Client: A tryptophan, the only one in the target, sits in the site this nanobody is meant to cover. The target is an antitoxin Xre/MbcA/ParS-like toxin-binding domain-containing protein from Xanthomonadaceae.

Target sequence: MTPQALERRVLALAAGIVADPEKIDAWYRSDPIAVLGGRTAQTLVAAGAGHEVVGFLLDVLRLERTS

Starting nanobody: QVQLQESGGGLVQAGGSLRLSCAASGQISRILYLGWFRQAPGKEREFVALISTVRGTRYYADSVQGRFTISRDNAETTVYLQMNSLKPEDTAVYYCAALEIPRGGLSPSYIYWGQGTQVTVSS

Consultant: The structures and outcomes I describe are all computed, with no experimental check. Numbering is sequential along each chain. Initially, CDR1 and CDR2 gather around target Asp59 and Val35, while CDR3 reaches that tryptophan, Trp27. Each step is compared with the parent sequence, the best design so far.

Client: What does Gly104Leu/Gly105Val do in CDR3?

Consultant: The modelled interface deteriorates sharply. In the parent sequence, Gly104 hydrogen-bonds through its backbone to target Glu64, and Gly105 grazes target Ile17 and Val60. The variant has no reliable placement, perhaps because two branched side chains strain the loop.

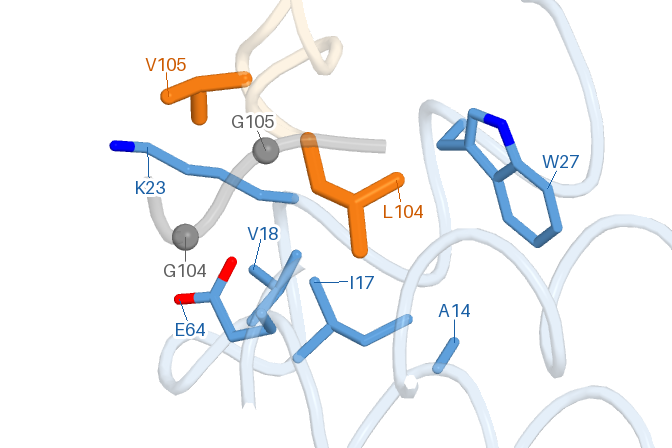
Gly104Leu/Gly105Val overlaid on the earlier pose near target Ile17 and Glu64, with old side chains gray, new ones orange and target residues blue. Dashes in these pictures mark polar contacts in a single prediction; a bond that most other predictions lack is treated as absent in the text.

Client: And Tyr33Ile/Tyr59Ile, in CDR1 and CDR2?

Consultant: That is computed to be unfavorable. Both positions keep target Val35, but 33 loses target Phe56, and 59 trades target Leu36 for Gly37. Isoleucine may lack the reach of a ring.

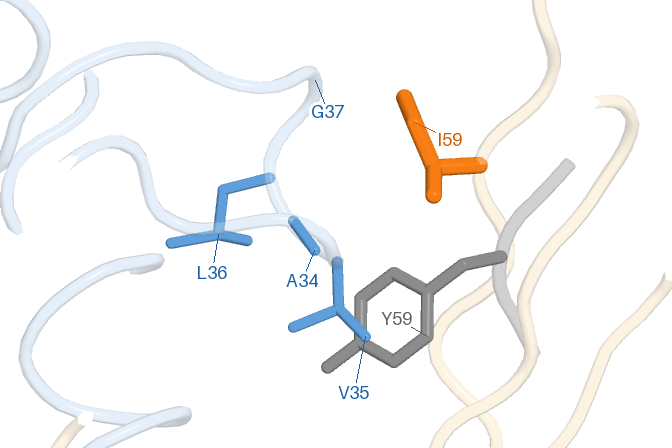
Tyr59Ile beside target Val35, Leu36 and Gly37.

Client: What about Gly104Val/Leu106Phe?

Consultant: It is computed to be very unfavorable. Binder Leu106 rests against target Ile17, Val18 and Trp27, a hydrophobic patch. The variant cannot be placed with confidence, so contacts cannot say which mutation is responsible.

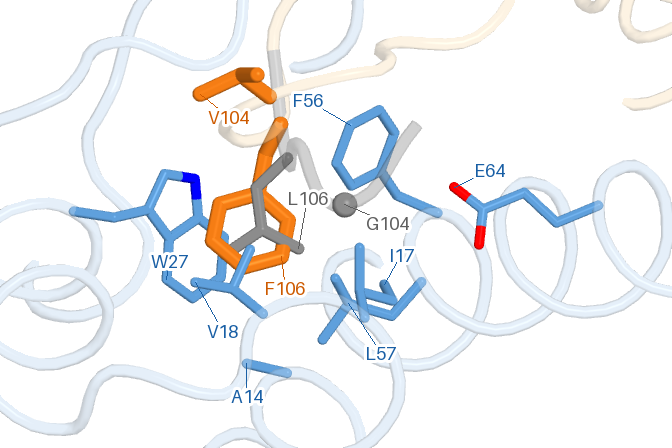
Gly104Val/Leu106Phe near target Ile17, Trp27 and Glu64.

Client: How does Ile101Tyr/Gly105Ser fare in that same loop?

Consultant: The modelled interface improves greatly, and this becomes the parent sequence. Position 101 moves from target Val60 to Phe56, plausibly a good partner for an aromatic ring, while Ser105 only brushes the target. Binder Leu32 picks up target Val60, and binder Tyr33 gains packing and a hydrogen bond with target Asp59, although binder Arg30 loses a bond to the target backbone.

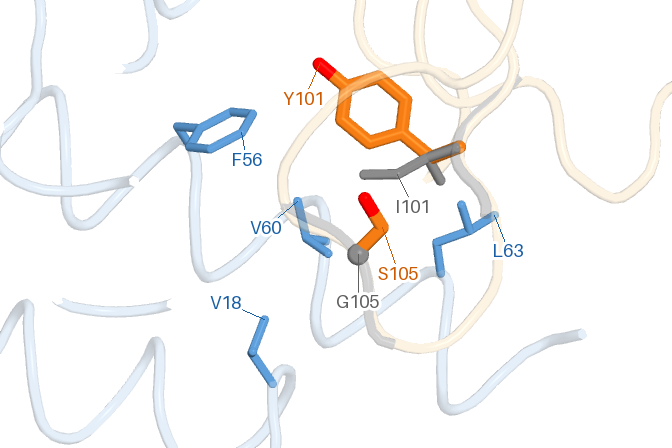
Ile101Tyr/Gly105Ser with target Phe56 and Val60.

Client: What follows from Arg55Glu/Ser105Leu?

Consultant: The modelled interface deteriorates. In CDR2, Arg55 forms a salt bridge with target Asp59, bonds to the target's Gly55 backbone and lies along its Leu58 and Arg62. Glutamate keeps only Arg62, and its new salt bridge there apparently does not compensate. Binder Leu105 remains peripheral.

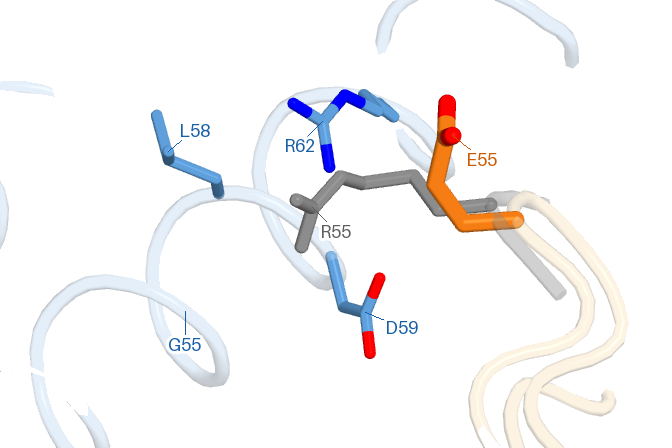
Arg55Glu among target Leu58, Asp59 and Arg62.

Client: And Leu32Ile/Gly104Val?

Consultant: This step is computed to be strongly unfavorable. In CDR1, Ile32 keeps leucine's partners, but binder Val104 loses the backbone bond to target Glu64. Binder Arg30 also lets go of target Leu63, Glu64 and Ser67. Valine's branching near the backbone may distort CDR3.

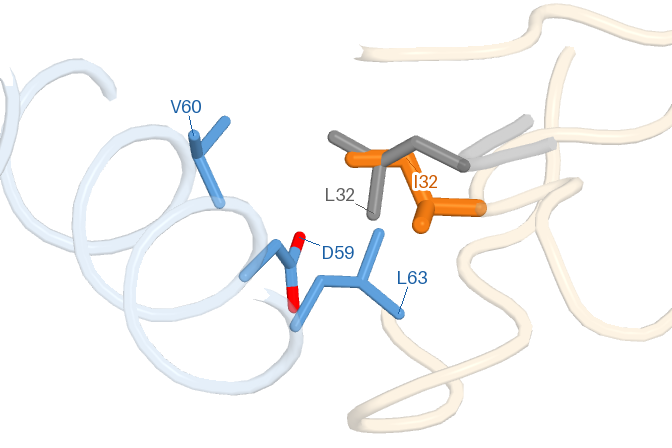
Leu32Ile against target Asp59, Val60 and Leu63.

Client: What happens with Val54Asp/Leu106Phe?

Consultant: The pair is computed to be unfavorable. In CDR2, Asp54 gains a salt bridge to target Arg62 but gives up valine's contact with target Asp59 and Leu63. Binder Phe106 finds no new partners, and binder Tyr101 leaves target Phe56. Lost packing may outweigh the charge pair.

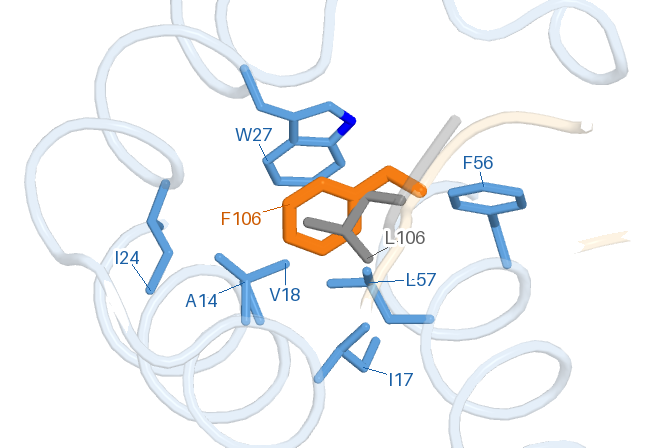
Leu106Phe among target Ala14, Ile17, Val18 and Trp27.

Client: How about Leu99Glu/Tyr101Ile in CDR3?

Consultant: The modelled interface deteriorates markedly. Ile101 returns to target Val60, and the contacts gained earlier by binder Leu32 and Tyr33 vanish despite Ser105 staying. That hints that Tyr101 supports them, but binder Glu99, which loses leucine's faint touch on target Ala34, may share the blame.

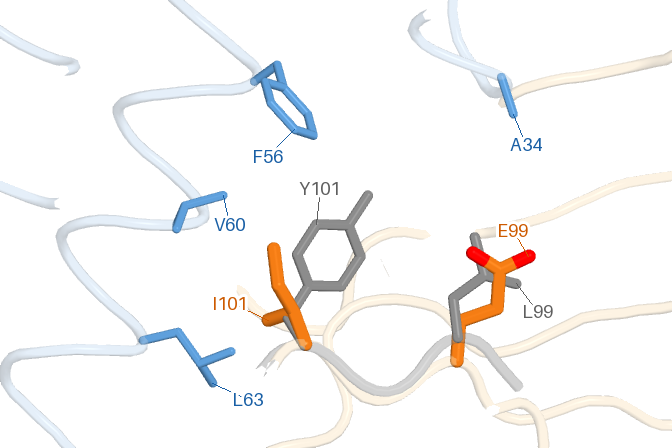
Leu99Glu/Tyr101Ile near target Ala34, Phe56 and Val60.

Client: And Tyr33Phe/Gly104Glu?

Consultant: That is computed to be favorable, and both mutations join the parent sequence. Binder Phe33 loses the hydroxyl's bond to target Asp59 but still lies against target Val35, Phe56 and Asp59. That aspartate gains a hydrogen bond from binder Thr57 and packing from binder Ser52, which may compensate. Glu104 preserves the backbone bond to target Glu64, so glycine is not required there. Neither mutation can be credited alone.

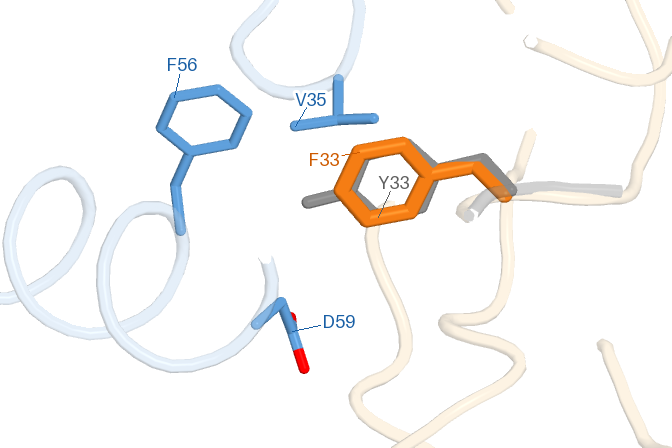
Tyr33Phe beside target Val35, Phe56 and Asp59.

Client: What does Leu106Asn/Ser107Ala do?

Consultant: The modelled interface deteriorates severely, leaving no dependable pose. Polar asparagine probably suits the hydrophobic patch poorly, and alanine lacks the hydroxyl of Ser107, a CDR3 residue that hydrogen-bonds to target Asp31.

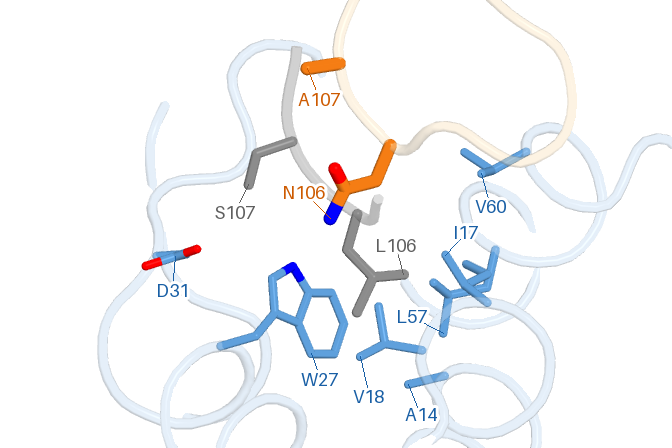
Leu106Asn/Ser107Ala near target Val18, Trp27 and Asp31.

Client: And Phe33Trp/Thr57Ser?

Consultant: It is computed to be unfavorable. Both positions keep their partners, but binder Ser52 loses its packing against target Asp59, and binder Tyr59 loses a hydrogen bond to it. The larger ring may displace its CDR2 neighbors.

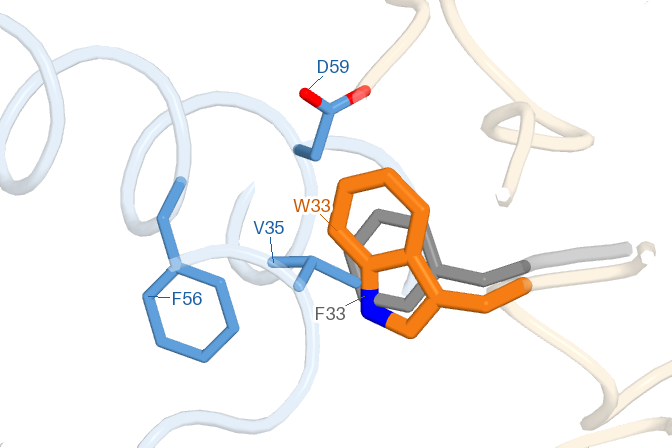
Phe33Trp against target Val35, Phe56 and Asp59.

Client: What comes of Leu32Tyr/Leu106Phe?

Consultant: Here the modelled interface deteriorates steeply. Position 32 exchanges target Asp59 and Leu63 for Arg62, and binder Arg30 loses its hold on the target's C-terminal end. Binder Phe106 additionally reaches target Ile24 and Leu57, so extra contacts in one place do not guarantee a better design.

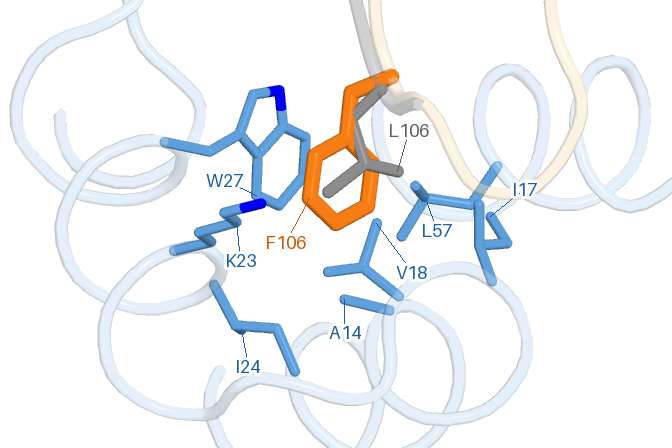
Leu106Phe with target Ile24, Trp27 and Leu57.

Client: How does Ser52Phe/Glu104Gln compare?

Consultant: It is computed to be highly unfavorable. Gln104 keeps the backbone bond, but Phe52 cannot replace serine's hydrogen bond to target Asp59. Binder Leu32 and Phe33 leave that aspartate, and binder Arg55 comes near the like-charged target Arg62. Crowding around the aspartate is a plausible cause.

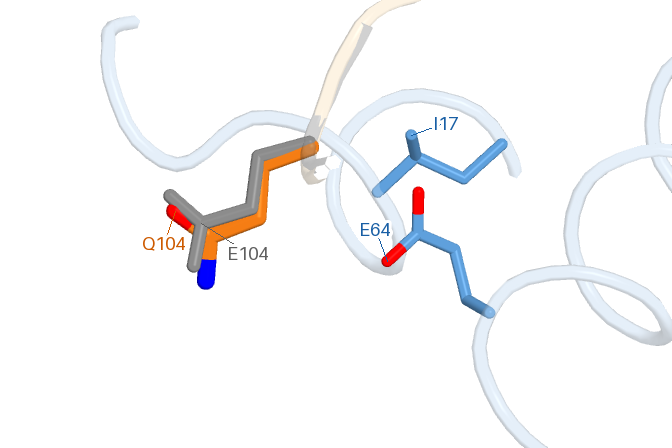
Glu104Gln near target Ile17 and Glu64.

Client: And Ser105Met/Leu106Asn?

Consultant: The modelled interface deteriorates drastically, with no trustworthy placement. Binder Ser105 only skims the target, whereas Leu106 covers the hydrophobic patch. Both steps with asparagine here lose the pose, which points toward that mutation without isolating it.

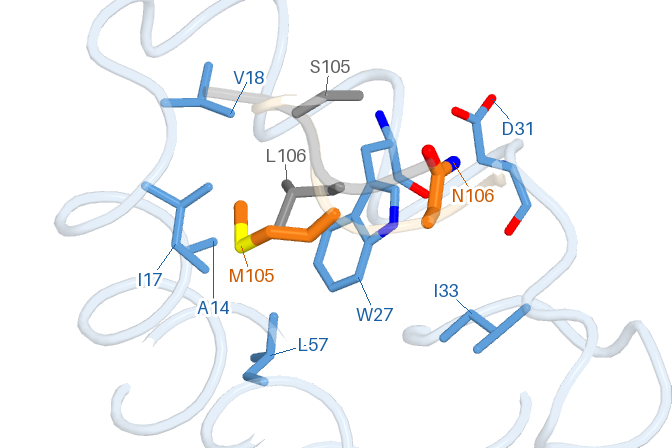
Ser105Met/Leu106Asn overlaid on the earlier pose near target Ile17, Val18 and Trp27.

Client: What about Tyr101Glu/Arg103Met?

Consultant: This is computed to be very unfavorable, and the pose is again uncertain. CDR3 gives up both the ring against target Phe56 and the arginine that pairs with target Glu64 and bonds to the target's Ser67 backbone. Either loss could matter.

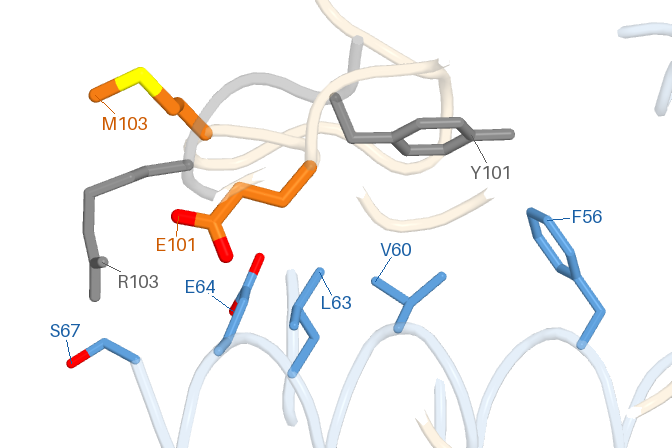
Tyr101Glu/Arg103Met with target Phe56, Glu64 and Ser67.

Client: And Ser52Arg/Tyr59Leu in CDR2?

Consultant: The modelled interface deteriorates greatly, and no convincing pose emerges. Both original residues hydrogen-bond to target Asp59. Arginine offers a complementary charge but may be too large for serine's place, and leucine has no hydroxyl.

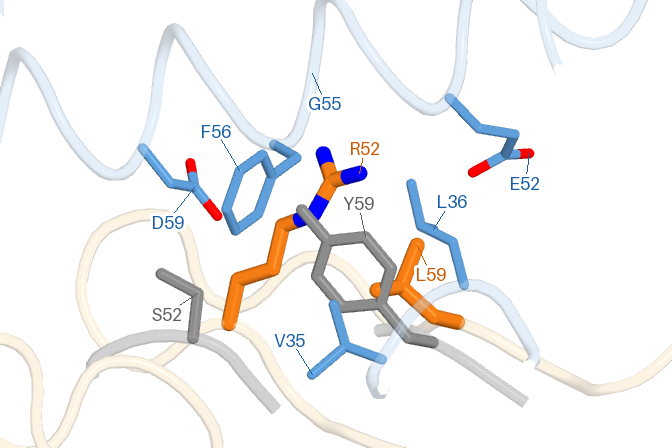
Ser52Arg/Tyr59Leu near target Val35, Phe56 and Asp59.

Client: What does Tyr59Phe/Ser107Tyr give?

Consultant: The combination is computed to be unfavorable. Binder Phe59 gains target Phe56 but loses the bond to target Asp59. Binder Tyr107 still bonds to target Asp31 and adds target Trp27, while binder Leu106 slips off target Ala14. The new packing seems not to repay those losses.

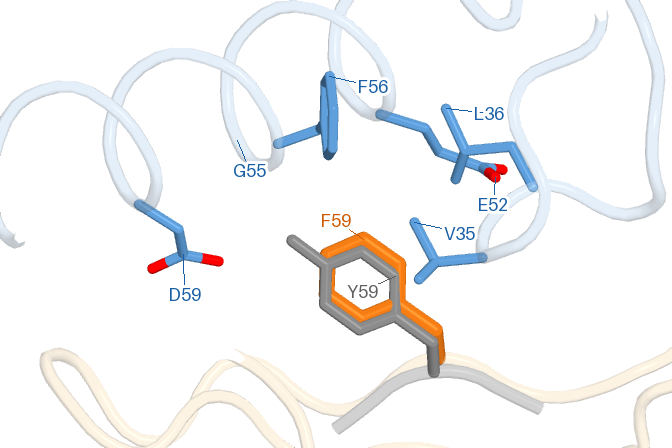
Tyr59Phe beside target Val35, Leu36, Phe56 and Asp59.

Client: And Phe33Ile/Tyr59Glu?

Consultant: The modelled interface deteriorates sharply. Binder Ile33 keeps only target Val35, losing Phe56 and Asp59. Binder Glu59 drops the hydrogen bond to target Asp59 and puts a charge against the target's nonpolar Val35 and Leu36, probably a poor match.

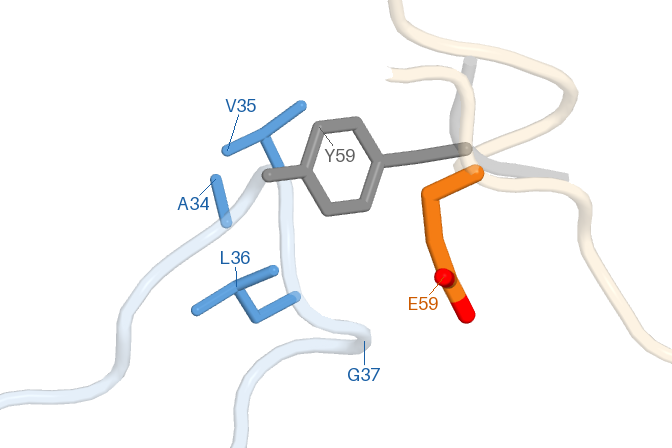
Tyr59Glu near target Val35, Leu36 and Gly37, with the old binder overlaid on the new pose.

Client: How about Leu32Ile/Arg55Val?

Consultant: That is computed to be strongly unfavorable. Ile32 keeps the same partners, but Val55 loses the salt bridge to target Asp59 and the contacts with target Gly55 and Leu58. Losing arginine's charge and reach is the more visible explanation, though both steps containing Ile32 fare badly.

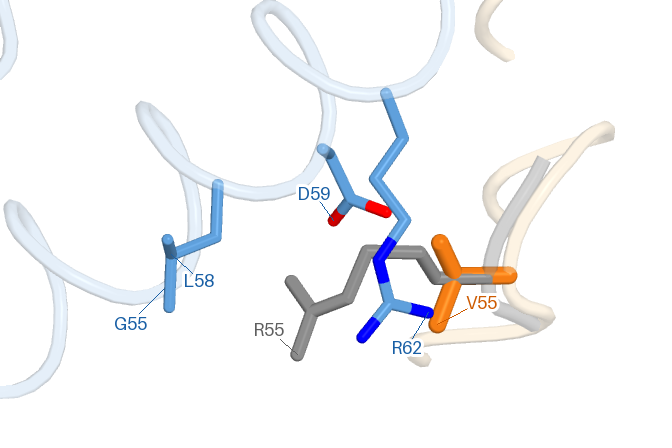
Arg55Val among target Gly55, Leu58, Asp59 and Arg62.

Client: Which design comes out best overall?

Consultant: The one carrying Tyr33Phe/Ile101Tyr/Gly104Glu/Gly105Ser, whose modelled interface improves greatly over the start and is predicted with confidence.

Its sequence: QVQLQESGGGLVQAGGSLRLSCAASGQISRILFLGWFRQAPGKEREFVALISTVRGTRYYADSVQGRFTISRDNAETTVYLQMNSLKPEDTAVYYCAALEYPRESLSPSYIYWGQGTQVTVSS

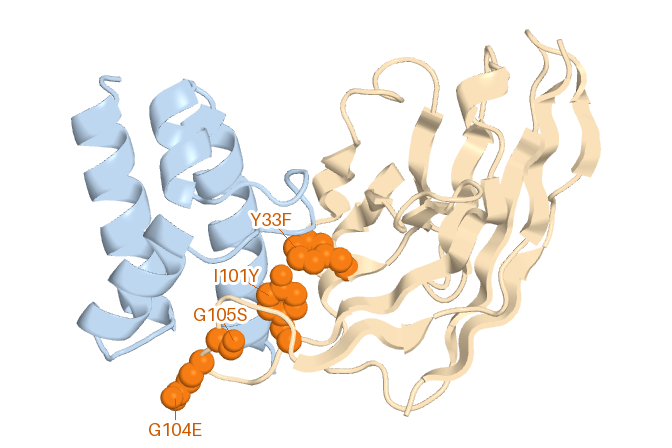
The whole complex, with the target pale blue, the binder pale orange and the side chains that differ from the start as orange spheres.

Client: So what does this target want from a binder?

Consultant: The predictions favor surrounding target Asp59 with binder Arg55 and the hydroxyls of Ser52, Thr57 and Tyr59. They favor binder Phe33 and Tyr101 as rings against target Phe56, binder Leu32 against target Val60 and Leu63, and binder Leu106 on the patch around target Trp27. Target Glu64 is held by binder Arg30, Arg103 and the backbone at 104, where glutamate fits.

Because the mutations come in pairs, single-position rules remain inferences. Still, the predictions argue against bulk at binder position 52, valine or leucine at 104, asparagine or phenylalanine at 106, and trading established contacts for a salt bridge to target Arg62.